# Editing a nanobody against 4a-hydroxytetrahydrobiopterin dehydratase

The surface this nanobody covers is largely helical, with exposed hydrophobic side chains lying among charged and polar ones. It belongs to 4a-hydroxytetrahydrobiopterin dehydratase from Dothideomycetes.

The target sequence, which may be one domain of the protein: MQPKIATGEDENKVKSELEELVSSGWQLDKNEVQVAKTYHLASYRNVKFLSLEIMSRSQLKNHHPVLTTTVSSVTVHWTTHNPPGLTEKDTLMAKYCDNVAEIIGTVDPEESKKCGSAQSQI

The starting nanobody (VHH): QVQLQESGGGTVQPGGSLKLSCSAAPELTGIDTVAGWFRQAPGQEREFVAGILWEDGSTYYADSVKGRFTISRDNAMNAVYLQMNSVKAEDTAVYYCAALLFVNVRGQTVLYLYWGQGTQVTVSS

All structures and outcomes here are computed predictions, untested by experiment. Residues are numbered sequentially along each chain, without an antibody numbering scheme.

The binder meets the target with its three variable loops, CDR1 to CDR3, and part of its framework, mostly along target Arg45 through Lys61. Each candidate is made from the best design so far and compared with it, beginning with the starting nanobody.

## Leu113 to Val

Problem: What happens when CDR3 Leu113 becomes the shorter Val?

Solution: Computed binding goes down. Leucine rests against target Ser56 and Gln59. Valine keeps both and adds target Met55, while binder Trp115 gains target Leu60, so the contacts do not explain the decline.

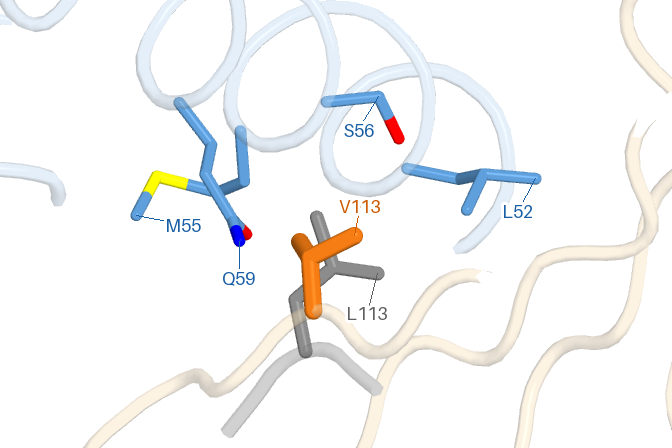
Leu113 to Val, with the old side chain gray, the new one orange, and target Leu52, Met55, Ser56 and Gln59 blue. The close-ups each come from a single predicted structure, whose polar contacts are dashed; the text goes by what most predictions agree on, which may be fewer bonds.

## Phe102 to Gly

Problem: How does changing CDR3 Phe102 to Gly affect the interface?

Solution: The modelled interface deteriorates sharply. The ring lies against target Lys48 and Ser51, whereas glycine holds no lasting contact. Losing that nonpolar surface probably matters, and glycine may also loosen the loop.

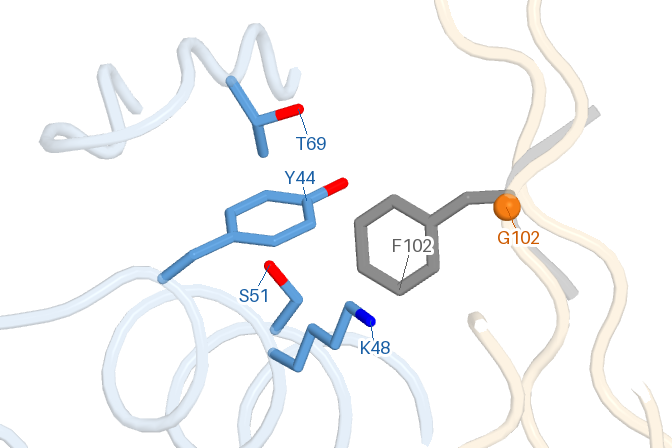
Phe102 to Gly beside target Tyr44, Lys48, Ser51 and Thr69.

## Ile52 to Leu

Problem: What follows from changing CDR2 Ile52 to its isomer, Leu?

Solution: The edit is predicted to weaken binding. Either side chain only grazes target Phe49, which leaves the cause unclear.

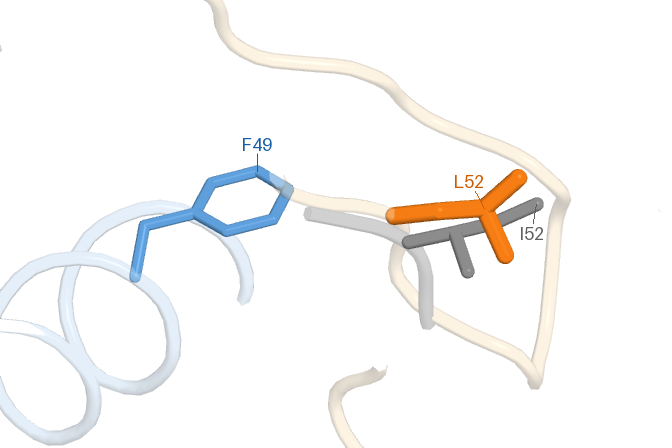
Binder Ile52 to Leu near target Phe49.

## Gly36 to Thr, Leu53 to Gln and Tyr60 to His

Problem: How does a candidate fare with Gly36 to Thr in CDR1, plus Leu53 to Gln and Tyr60 to His in CDR2?

Solution: Computed binding drops steeply, and the nanobody cannot be placed reliably. Beforehand, Gly36 skims target Leu52, Leu53 meets target Arg45, Lys48 and Phe49, and Tyr60 covers target Phe49, Ile103 and Ile104. More polar side chains may suit this greasy patch poorly, but no single edit can be blamed.

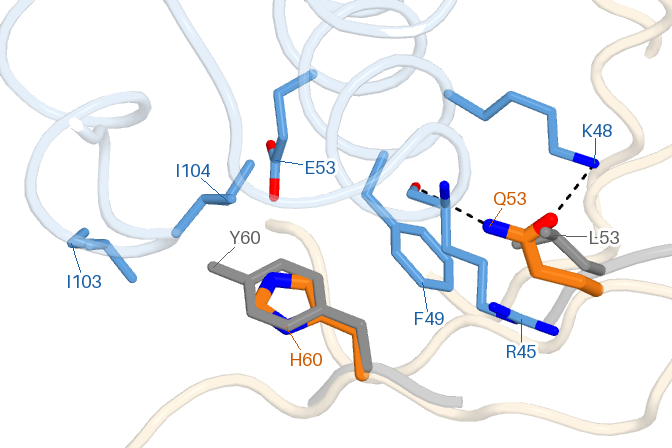
Leu53 to Gln and Tyr60 to His, with target Arg45, Lys48, Phe49, Ile103 and Ile104.

## Ile52 to Trp, Phe102 to Gln and Leu113 to Ser

Problem: What if CDR2 Ile52 to Trp accompanies Phe102 to Gln and Leu113 to Ser in CDR3?

Solution: Together they are predicted to weaken binding greatly, leaving no dependable bound model. Small or polar groups replace the hydrophobic cover that Phe102 gives target Lys48 and Ser51, and that Leu113 gives target Ser56 and Gln59. That loss, or the added bulk of Trp52, could be responsible.

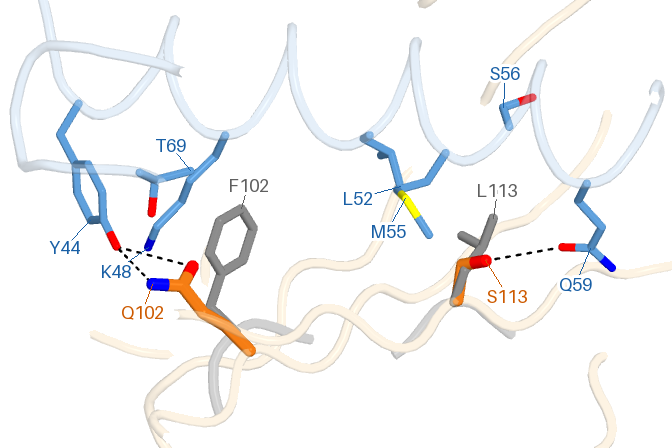
Phe102 to Gln and Leu113 to Ser, with target Lys48, Met55, Ser56 and Gln59.

## Gly51 to Lys

Problem: What does changing CDR2 Gly51 to the long, positively charged Lys do?

Solution: Computed binding falls a long way. Glycine scarcely reaches target Phe49, while lysine lies against target Phe49 and Leu52, hydrogen-bonds to the Phe49 backbone and forms a salt bridge with target Glu53. Binder Tyr60 also gains a hydrogen bond to the backbone of target Ile103. These gains do not explain the result, though crowding or the cost of burying a charge might outweigh them.

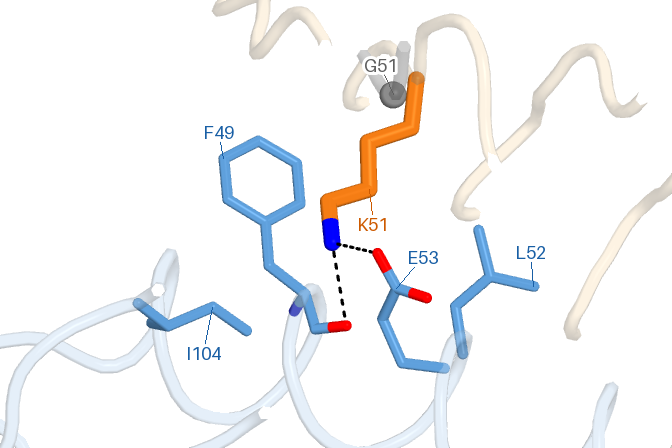
Gly51 to Lys among target Phe49, Leu52, Glu53 and Ile104.

## Val34 to Ser, Glu55 to Met and Ser58 to Val

Problem: What comes of combining CDR1 Val34 to Ser with CDR2 Glu55 to Met and Ser58 to Val?

Solution: The modelled interface deteriorates severely, and its geometry becomes uncertain. Originally Val34 sits against target Lys48, Phe49 and Leu52, Glu55 pairs with the charge of that lysine, and Ser58 brushes target Arg45 and Phe49. Giving up both hydrophobic packing and a salt bridge is a plausible cause.

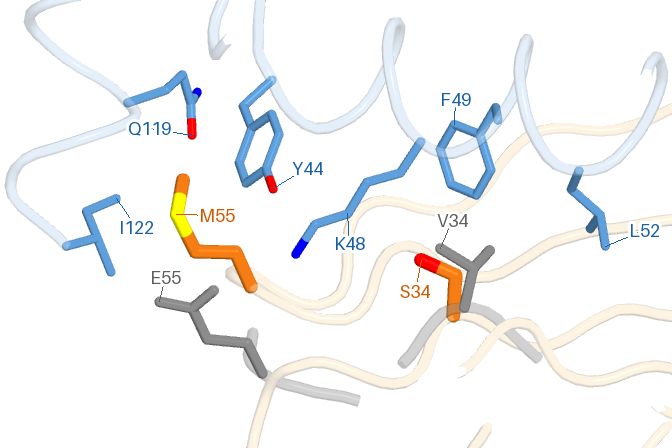
Val34 to Ser and Glu55 to Met, laid onto the earlier pose near target Lys48, Phe49 and Leu52.

## Gly51 to Arg

Problem: How does the design respond to Gly51 to Arg in CDR2?

Solution: Arginine is predicted to weaken binding substantially. No trustworthy placement emerges, so its contacts are unknown. As with lysine, a long side chain may not fit where glycine approaches target Phe49.

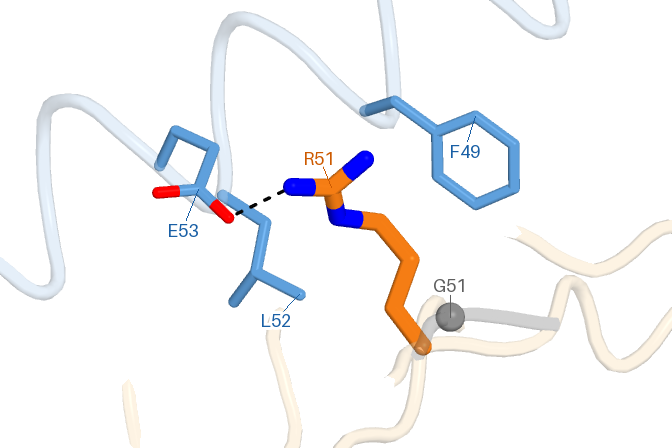
Gly51 to Arg with target Phe49, Leu52 and Glu53.

## Ala35 to Val, Leu53 to Tyr and Phe102 to His

Problem: What results from one edit in each loop: Ala35 to Val, Leu53 to Tyr and Phe102 to His?

Solution: Computed binding goes down. Val35, like alanine, only skims target Leu52. Tyr53 keeps target Arg45 and Lys48 but loses Phe49, and His102 keeps target Lys48 but loses Ser51. New hydrogen bonds link that lysine to His102 and, through backbone, to binder Asp32, yet they apparently fail to offset the lost packing.

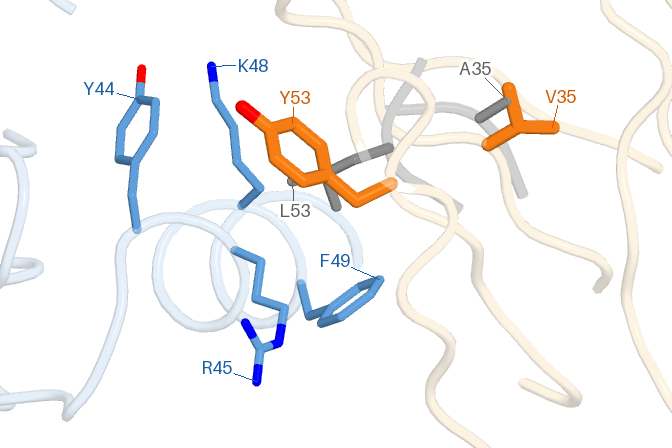
Leu53 to Tyr and Ala35 to Val, with target Tyr44, Arg45, Lys48 and Phe49.

## Phe102 to Leu

Problem: What happens when CDR3 Phe102 becomes Leu, hydrophobic but without a ring?

Solution: The modelled interface deteriorates. Leucine holds target Lys48 but lets go of Ser51, while binder Leu111 picks up target Leu67. The setback is smaller than with glycine, suggesting that leucine replaces part of the ring's surface.

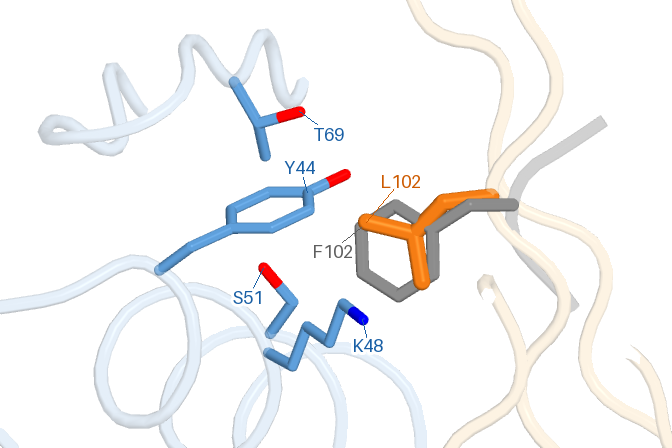
Phe102 to Leu beside target Tyr44, Lys48, Ser51 and Thr69.

## Leu53 to Ile, Tyr60 to Phe and Thr109 to Ile

Problem: How does a candidate fare with Leu53 to Ile and Tyr60 to Phe in CDR2, plus Thr109 to Ile in CDR3?

Solution: Computed binding goes up, and all three edits are carried forward in the best design so far. Ile53 retains target Arg45, Lys48 and Phe49. Phe60 keeps target Phe49 and Ile104, though Ile103 drops out in this model. Ile109 grazes target Thr69, as threonine does, and also target Ile122. Shedding two hydroxyl groups may suit the nonpolar surroundings, but the contacts show no clear cause and the credit cannot be divided.

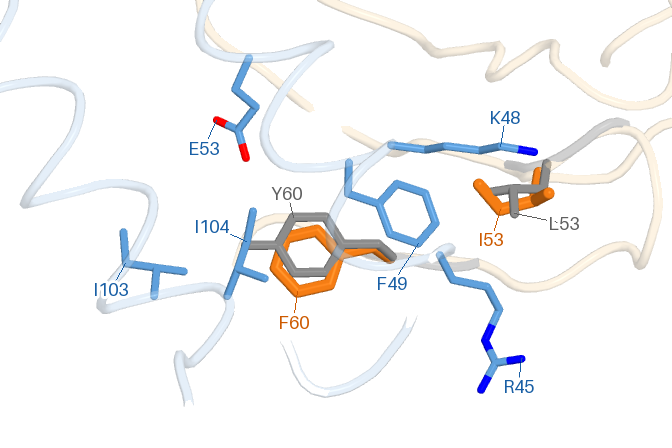
Tyr60 to Phe and Leu53 to Ile, with target Arg45, Lys48, Phe49, Ile103 and Ile104.

## Val34 to Gln

Problem: What is the effect of changing CDR1 Val34 to Gln?

Solution: This edit is predicted to weaken binding drastically, with no reliable bound arrangement. Valine nestles among target Lys48, Phe49 and Leu52, where a longer, polar side chain probably fits poorly.

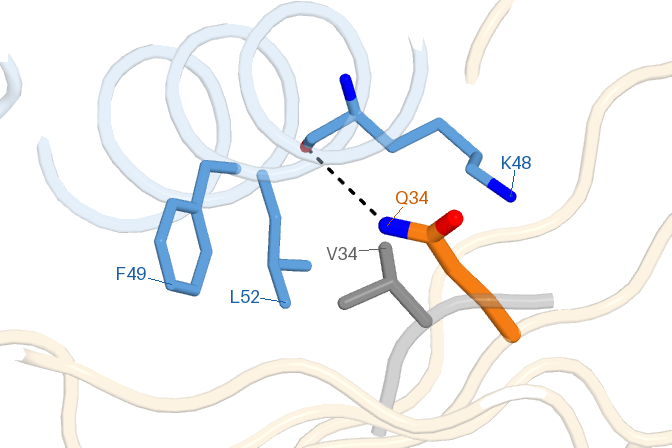
Val34 to Gln with target Lys48, Phe49 and Leu52.

## Asp32 to Leu, Asp56 to Asn and Leu111 to Phe

Problem: What do CDR1 Asp32 to Leu, CDR2 Asp56 to Asn and CDR3 Leu111 to Phe do together?

Solution: Computed binding plunges, and the complex cannot be modelled with confidence. The edits remove the charge that pairs Asp32 with target Lys48, neutralize Asp56 near target Arg45, and enlarge a side chain resting on target Met55. Losing acids beside a basic patch may hurt, although the new ring could contribute too.

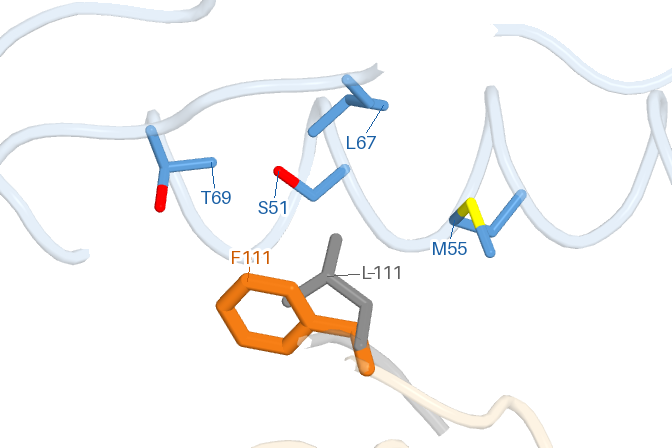
Leu111 to Phe, laid onto the earlier pose beside target Ser51, Met55, Leu67 and Thr69.

## Ile53 to Trp, Gly107 to Ser and Gln108 to Leu

Problem: What if CDR2 Ile53 to Trp joins Gly107 to Ser and Gln108 to Leu in CDR3?

Solution: The modelled interface deteriorates greatly, leaving the binder's position in doubt. Of the three original residues, only Ile53 has steady contacts, with target Arg45, Lys48 and Phe49. Tryptophan may be too bulky there, but the other edits could also reshape CDR3.

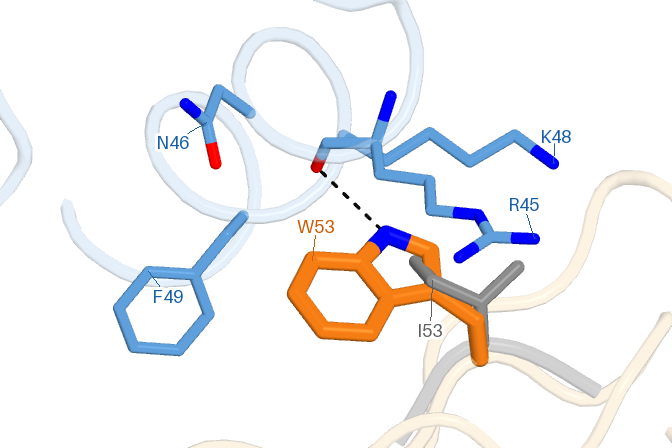
Ile53 to Trp near target Arg45, Asn46, Lys48 and Phe49.

## Gly36 to Ala, Gly51 to Leu and Gln108 to Arg

Problem: Where do CDR1 Gly36 to Ala, CDR2 Gly51 to Leu and CDR3 Gln108 to Arg take the design?

Solution: Computed binding goes far down. Binder position 36 still only skims target Leu52, and position 108 still has no steady partner. Leu51 now presses on target Phe49 and Leu52, but binder Val34 loses both and binder Ile53 loses Phe49. The leucine may displace its neighbours, which would fit the lysine and arginine results, though it is not isolated here.

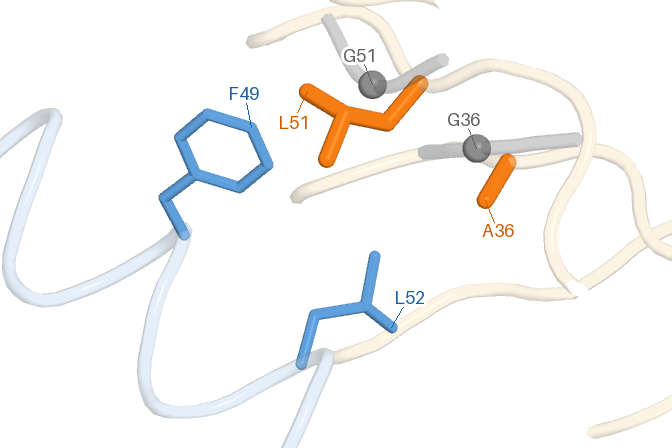
Gly51 to Leu and Gly36 to Ala, with target Phe49 and Leu52.

## Leu113 to Phe

Problem: What happens when CDR3 Leu113 becomes the aromatic Phe?

Solution: The modelled interface improves, so this edit joins the best design so far. Leucine at this stage touches target Met55, Ser56 and Gln59, and phenylalanine keeps these while reaching target Leu52. Binder Trp115 trades its hydrogen bond to target Gln59 for packing against target Leu60. The broader ring probably covers the helix more fully, consistent with the decline for the smaller valine.

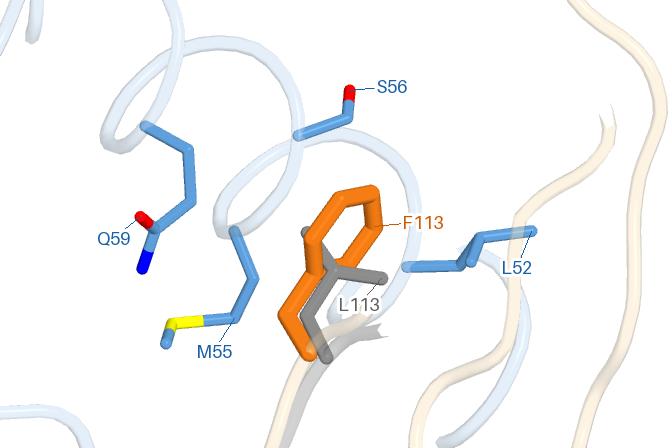
Leu113 to Phe beside target Leu52, Met55, Ser56 and Gln59.

## Val34 to Leu

Problem: What difference does one more carbon make when CDR1 Val34 becomes Leu?

Solution: It is predicted to weaken binding sharply. Leucine keeps target Lys48 and Leu52 but loses Phe49, and binder Arg46 and Trp115 both lose target Leu60. Those distant losses suggest that the extra length shifts the whole binder. As with glutamine, size may be the difficulty.

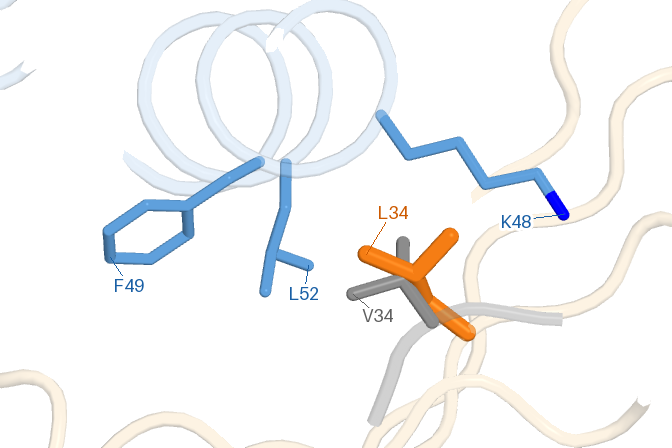
Val34 to Leu with target Lys48, Phe49 and Leu52.

## Asp32 to Tyr, Phe60 to Val and Phe102 to His

Problem: What comes of CDR1 Asp32 to Tyr, CDR2 Phe60 to Val and CDR3 Phe102 to His?

Solution: Computed binding drops heavily, and no credible pose remains. In the best design so far, Asp32 forms a salt bridge with target Lys48, Phe60 spans target Phe49, Ile103 and Ile104, and Phe102 meets target Lys48, Ser51 and Thr69. The lost charge, shorter reach and more polar ring could each play a part.

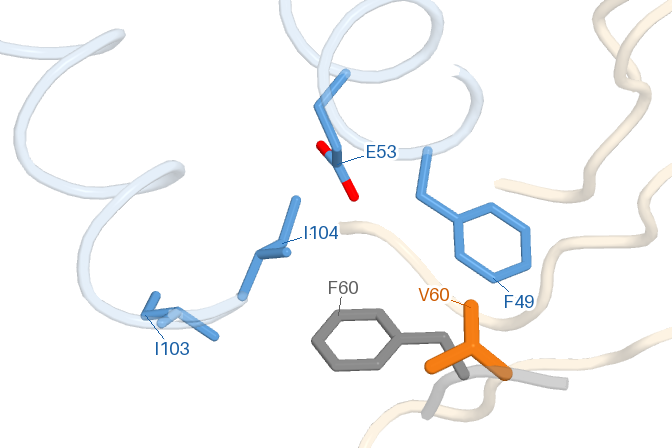
Phe60 to Val near target Phe49, Glu53, Ile103 and Ile104.

## The final design

The best design overall carries Leu53 to Ile, Tyr60 to Phe, Thr109 to Ile and Leu113 to Phe. Together these edits are predicted to strengthen binding greatly over the start, and the interface is modelled with confidence.

Its sequence: QVQLQESGGGTVQPGGSLKLSCSAAPELTGIDTVAGWFRQAPGQEREFVAGIIWEDGSTFYADSVKGRFTISRDNAMNAVYLQMNSVKAEDTAVYYCAALLFVNVRGQIVLYFYWGQGTQVTVSS

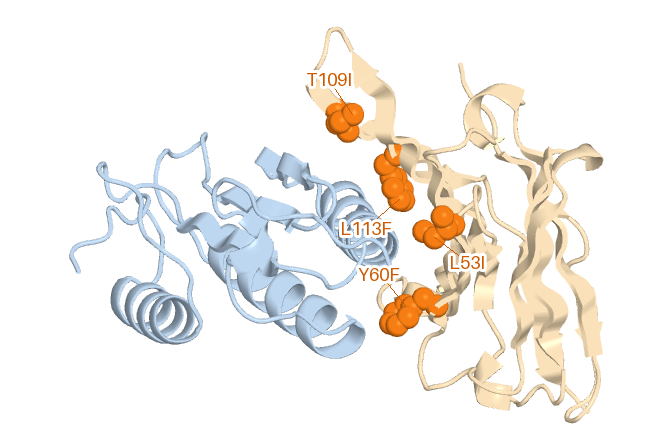
The whole final complex, with the target pale blue, the binder pale orange and the changed side chains as orange spheres.

## What this target wants from a binder

The predictions favor closely fitted hydrophobic side chains around target Phe49, Leu52 and Met55. On the binder, that means a compact valine at 34 and phenylalanines at 102 and 113, each supported by single edits. Ile53 and Phe60 are favored as a group with Ile109. Binder Phe38, Phe48, Leu100 and Trp115 add packing, though no candidate varies them.

Around this core, the final model pairs binder Asp32 with target Lys48 and binder Glu45 with target Lys61. Keeping these acids looks sensible, although no edit tests either alone.

The predictions argue against replacing binder Gly51 with a large side chain, lengthening Val34, swapping Ile52 for leucine, or putting smaller or more polar residues at the aromatic positions. They favor edits that extend the existing packing, since new hydrogen bonds or salt bridges can accompany a worse modelled interface.